# Editing a minibinder against a TipAS domain

The surface this binder covers is mostly helical, with hydrophobic and aromatic patches set among charged side chains. It belongs to a TipAS antibiotic-recognition domain-containing protein from Coriobacteriia.

Target sequence: MKPQDAFEQLKREGLEGFEREYGQEARERYGDAAIEQANQRMMALTKDEWDAKELLEESIKVQLRLAMATGDPASAESNELARMHERWIAIHWGPVMRRRHI

Starting binder, 83 residues: MKAEVIAFIYFIIALMIAEGEIDEEQAKKAREFYFEVIKRFRGESEEYDEEDEKEFEKLKEKNPEAALPVKKYLFIKKKLKKQ

Predicted starting complex, target first:
């Protein structure tokens, strides 16, 4: 079995588990269409896209801890956190939010 | 722009809470610090306060991608981790 196929199967199983446990509450709160769109976006992520997104997010968590340890929002560590944050927004949220869904 | 910044900060901090890395008191401090970092980096004058927390709760109610991604992500991550 290819790693991409295993990834897609496990992602689908995870999303189905979420739907089973929280799906009714989520649909009552946000509406069916919004939940289906969010699920479709999640299913559309390739393994490479997921890994890149996860790597950046893990790096941000580590950098946040380093920056907080300085106690200084203007430290070199804090500036790096801000650059990572801007990269995340630019790659994932800015273009998509302004134009259309992917 | 403030709503998007708050949503991303919430997502990261909520992941840390859900993974047991920090508690709620630590999360409040982390959100405040992170927001201050971004504000200073961008040269913006906006402040993070209790009204921003209320605004974020409203954002969560209206934007499932701000509220649901954490739980969805954790379910999928749990499955992937067992490999």

Binder helices 1 and 2 lie mainly against target residues 57 to 89, while helix 4 reaches the target's N-terminal helices and the area around its W50. All structures and binding effects here are computed by a prediction model rather than measured. Edits are always in the binder, and each variant is compared with the reference, the best design so far.

1. A30M/L68V changes an alanine touching target M68 and a leucine resting on target F18, A26 and Y30. The predicted call is no real change in binding. M30 reaches further, to target L64 and R65, while the shorter V68 makes no lasting contact. A gain and a loss may cancel.

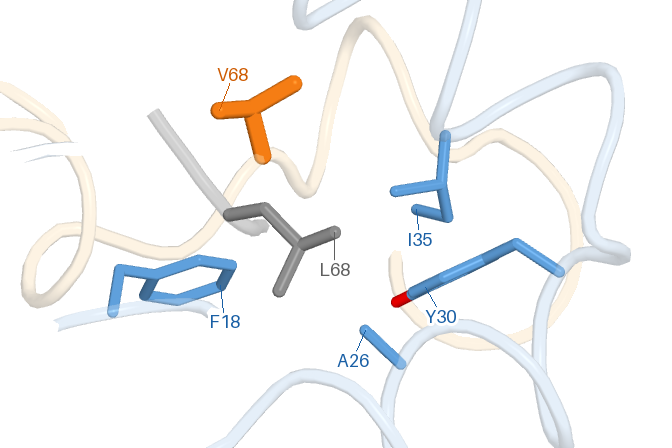
L68V near target F18, A26 and Y30, with the old side chain gray, the new one orange and target residues blue. Only one of the repeated predictions is pictured each time, with dashes for its possible hydrogen bonds; the text goes by what most predictions agree on, which may be fewer bonds.

2. K60Y/K72N replaces two lysines. K60 has a backbone hydrogen bond with target Y30, and K72 lies against target L15, F18 and M42, hydrogen-bonding to N39. The variant ranks level with the reference for predicted binding. Y60 loses touch, but N72 keeps the lysine's partners, suggesting that position 72 needs no positive charge.

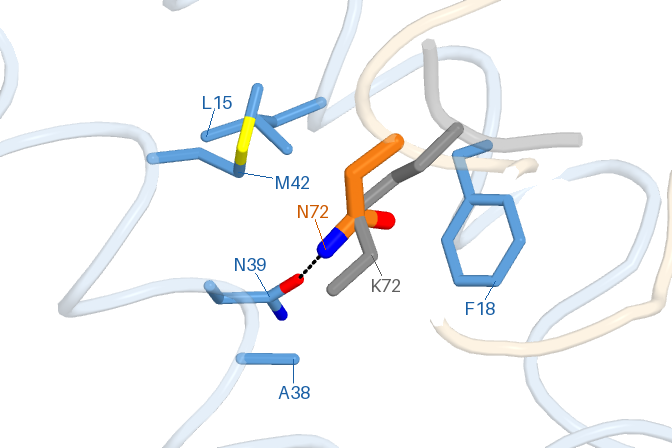
K72N with target L15, F18, N39 and M42.

3. F8M/K72E reverses that charge and replaces a ring lying against target I60, H85, W88 and I89. According to the prediction, the binder holds the target about as well as before. M8 shifts toward target H92 and W93, and E72 keeps the hydrophobic neighbors while bonding to the backbone of target N39. Both sites seem adaptable.

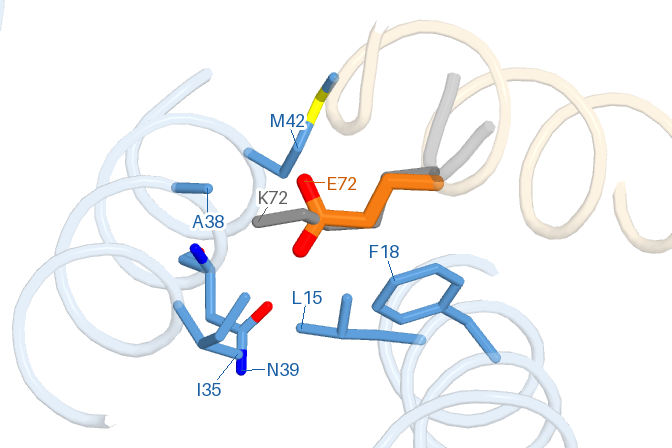
K72E with target L15, F18, A38, N39 and M42.

4. F11H/R42H alters a ring touching target E57 and an arginine salt-bridged to target E86. Introducing the histidines leaves predicted affinity about the same. H11 meets target W88 instead, and H42 hydrogen-bonds to E86, perhaps an adequate substitute for the charge pair.

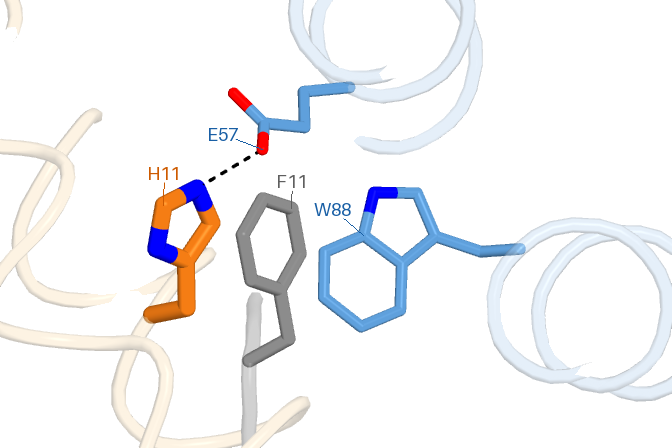
F11H with target E57 and W88, the old binder laid onto the new pose.

5. I38S/E61M changes an isoleucine nestled against target A82 and H85, and a glutamate grazing target R29 and Y30. The prediction makes this a likely setback. M61 settles against R29, but S38 has no stable partner. A small polar serine plausibly leaves a gap, though the two edits cannot be separated.

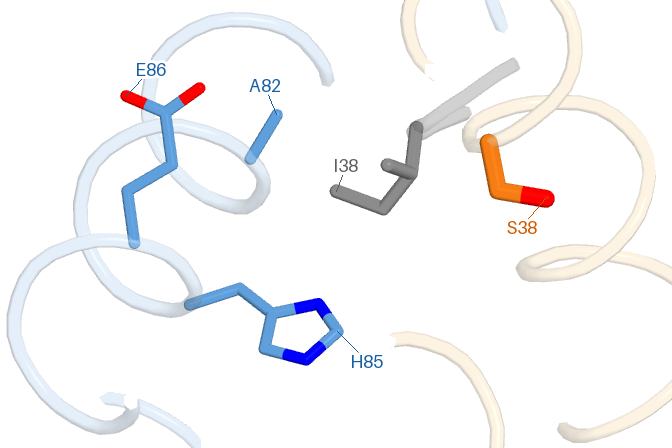
I38S with target A82, H85 and E86.

6. F8N/Y34L removes the ring at 8 and a tyrosine that touches target I60, L64 and L81 and hydrogen-bonds to H85. Binding-wise, the variant is predicted to be essentially unchanged. L34 keeps only L81, while N8 now bonds to H85 and still touches target W88 and I89. That replacement bond may offset some lost packing.

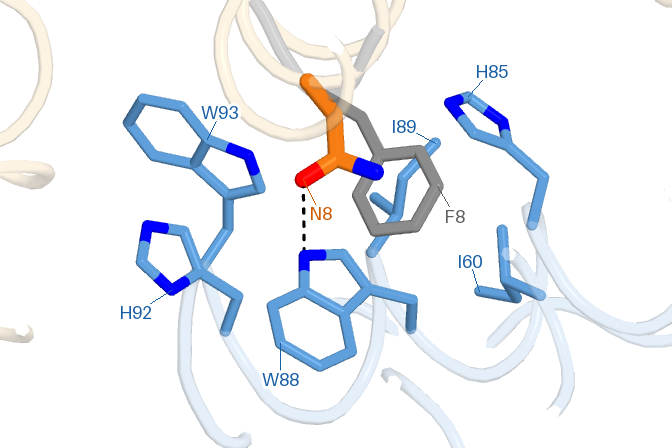
F8N with target I60, H85, W88 and I89.

7. I38E/F75M revisits the isoleucine by target A82 and H85 and replaces a ring spread over target G14, G17, F18, E21 and Y22. The predicted call is reduced binding. E38 bonds to H85 but leaves A82, binder R42 loses its salt bridge, and M75 covers less surface. Either edit could be responsible, although both polar replacements at 38 now accompany a decline.

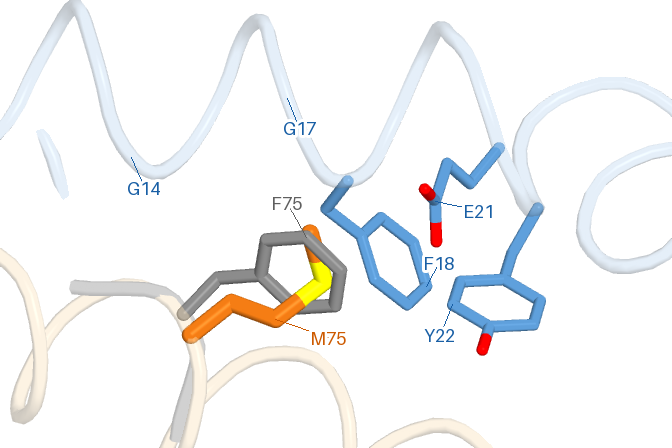
F75M with target G14, G17, F18, E21 and Y22.

8. A7E/Y73K changes an alanine with no regular partner and a tyrosine that leans on target W50 and hydrogen-bonds to E54. Against the reference, it ranks higher for predicted binding. E7 forms a salt bridge with target R100, and K73 pairs with target E54 and E57, despite the nearby K53. Matching charges probably helps, at either site or both. This variant becomes the reference.

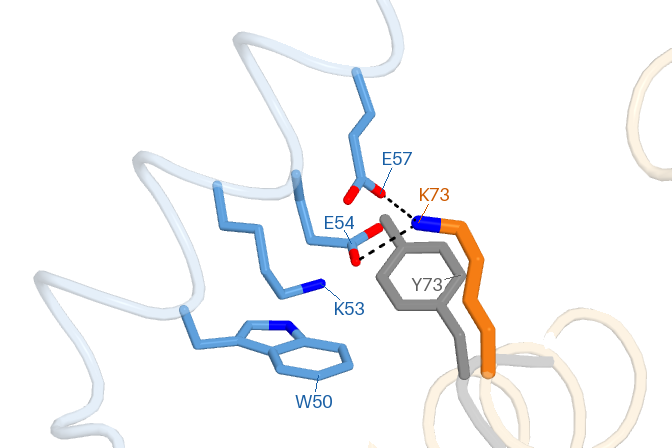
Y73K with target W50, K53, E54 and E57.

9. K71L/K79H replaces one lysine lying on target F18 and Y22, and another that touches target L10 and G14 and pairs with E13. The prediction has the binder no better or worse at holding on. L71 keeps both aromatic partners, so the lysine's carbon chain was probably what served there. H79 retains only L10, and binder E7 loses its salt bridge, at little apparent cost.

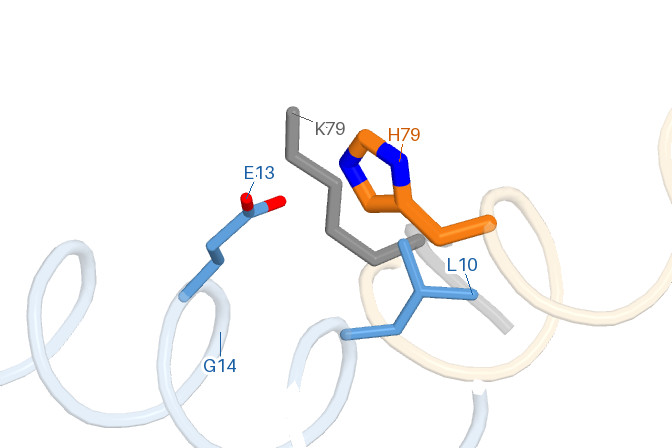
K79H with target L10, E13 and G14.

10. R40H/F41S edits the end of helix 2, where R40 touches target P73 and F41 covers target A82 and R83. Introducing the pair roughly preserves predicted affinity. H40 moves to target A74 and S41 merely brushes A82, suggesting that this end of the helix bears little load.

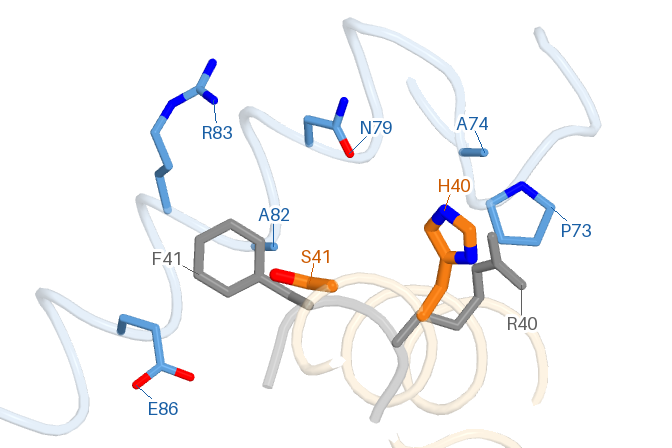
F41S and R40H with target P73, A74, A82 and R83.

11. F11M/M16D changes a ring that now only skims target E57 and a methionine lying along target K61. This is a likely setback for modelled binding. M11 contacts target E57 and W88. D16 forms salt bridges with target K61 and R65, but the binder's E21 loses its bonds to those same residues. The new acid may simply compete with an existing one while giving up hydrophobic packing.

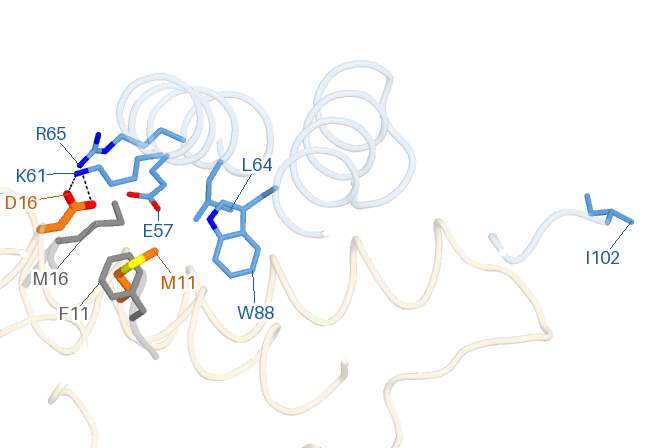
M16D and F11M with target E57, K61, R65 and W88.

12. K73H/L80R replaces the lysine paired with target E54 and E57 and a leucine tucked against target F7, L10 and W50. Binding is predicted to be impaired. H73 touches E54 without a salt bridge, and R80 leaves the hydrophobic patch for target D51 and E54, close to the positive K47. Its new charge pairs apparently fail to repay the losses at the two sites.

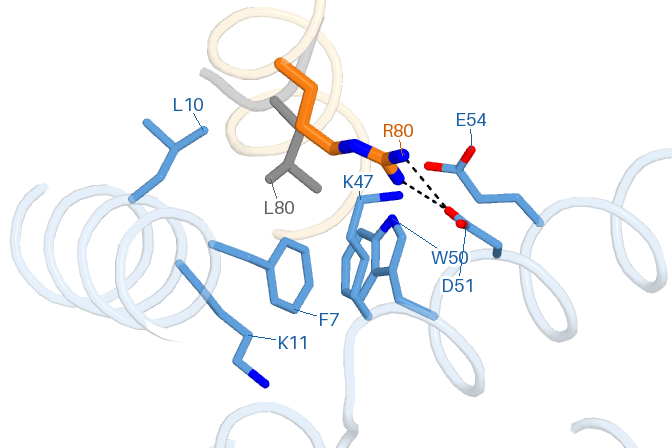
L80R with target F7, L10, K47, W50, D51 and E54.

13. F11Y/E21D adds a hydroxyl to the ring near target E57 and shortens the loop glutamate that bonds to target K61 and R65. The predicted call is little change. Y11 hydrogen-bonds to E57, while D21 scarcely reaches R65. The effects may balance, or both may be small.

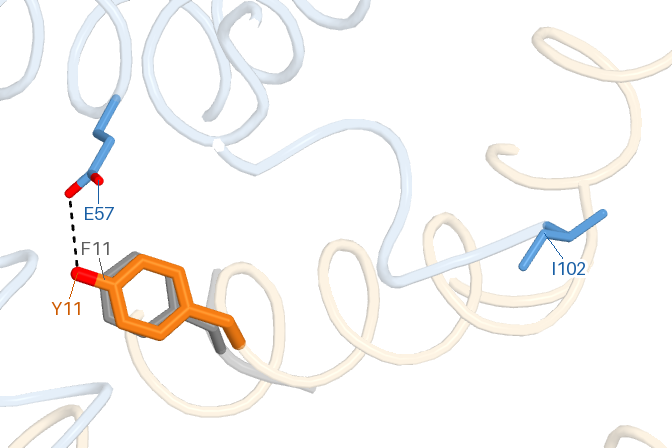
F11Y with target E57 and I102.

14. F33W/K72N enlarges a ring lying on target A67, M68 and the G71 to P73 loop, and again replaces the lysine by target L15, F18 and N39. It ranks below the reference for predicted binding. Both new residues keep the old partners, so their contacts do not explain the drop. K72N was tolerated in variant 2, on an earlier reference, which tentatively points to tryptophan's bulk.

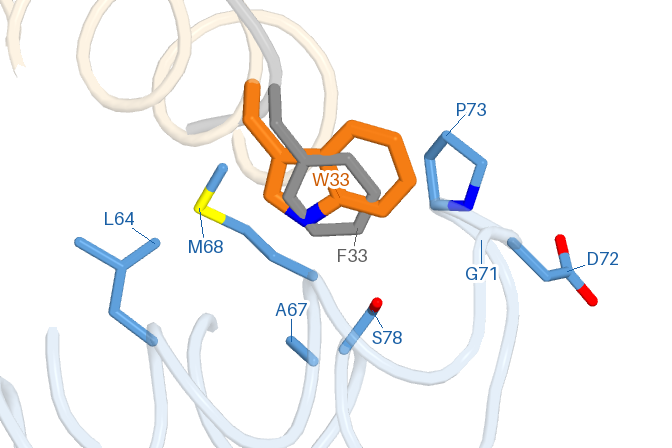
F33W with target A67, M68, G71, D72 and P73.

15. F75W/I76E changes the ring over target G17, F18, E21 and Y22 and an isoleucine set among target K11, G14, M42 and W50. According to the prediction, the binder's hold weakens. The pose shifts, W75 ends up at target E54, and E76 has no lasting contact. A larger ring, a charge in a largely hydrophobic site, or both may dislodge helix 4.

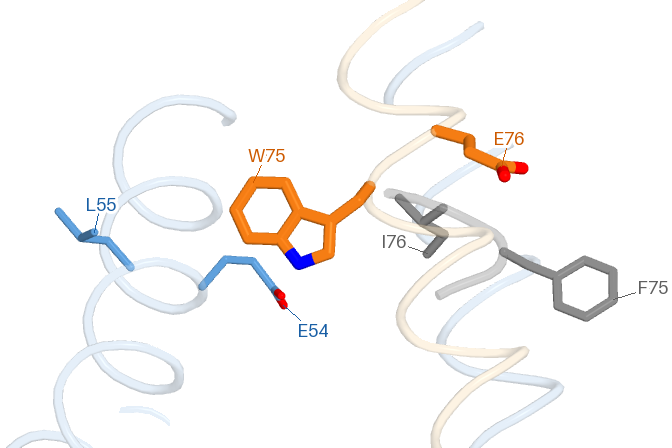
F75W and I76E with target E54 and L55, the old binder laid onto the new pose.

16. V5D/L68F changes a valine grazing target H85 and a leucine that now touches target F18, Y22, E25 and A26. Introducing them raises predicted affinity. D5 hydrogen-bonds to H85, and F68 gives up F18 but extends to target R29 and Y30. The ring may fill this aromatic-lined site better, though valine's tolerance in variant 1 is a reason to leave the credit open. This variant becomes the reference.

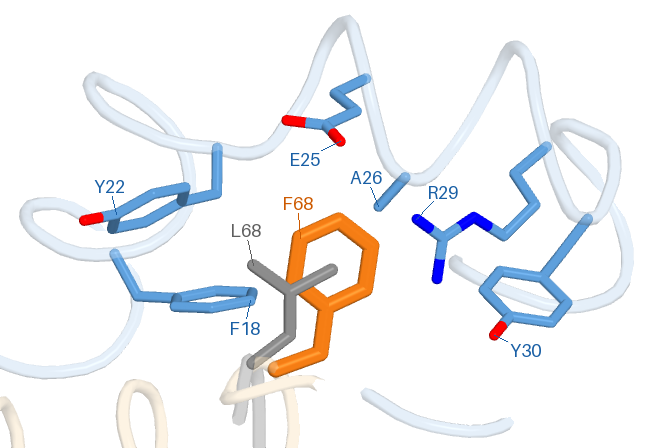
L68F with target F18, Y22, E25, A26, R29 and Y30.

The best design is variant 16, carrying V5D/A7E/L68F/Y73K. Its predicted binding is far better than the starting binder's, and its modelled interface is confident.

Final sequence: MKAEDIEFIYFIIALMIAEGEIDEEQAKKAREFYFEVIKRFRGESEEYDEEDEKEFEKLKEKNPEAAFPVKKKLFIKKKLKKQ

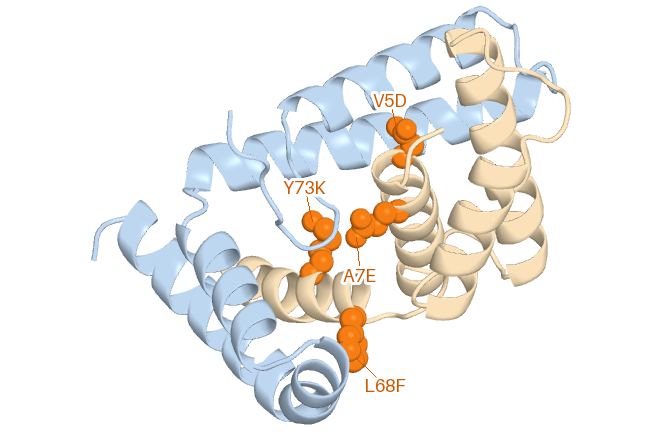
The final complex, with the target pale blue, the binder pale orange and side chains that differ from the start as orange spheres.

What does this target want? Since every variant pairs two edits, the lessons for single positions are inferences. The predictions favor hydrophobic side chains that fit closely: binder F33 at the target's P73 loop, I38 against target A82 and H85, M16 along target K61, and F75, I76 and L80 across the target's N-terminal helices and W50.

They also favor a lysine at binder position 73 facing target E54 and E57, and the combination of a phenylalanine at 68, between target Y22 and Y30, with an aspartate at 5 bonding to target H85. Binder E7 is less convincing, since its salt bridge disappears in the final design. Binder positions 8, 40, 41, 71 and 72 look forgiving.

The predictions argue against polar or charged replacements at binder positions 16, 38, 76 and 80, and against tryptophan at 33 or 75. On this surface, a new salt bridge appears to be a poor trade for established hydrophobic packing.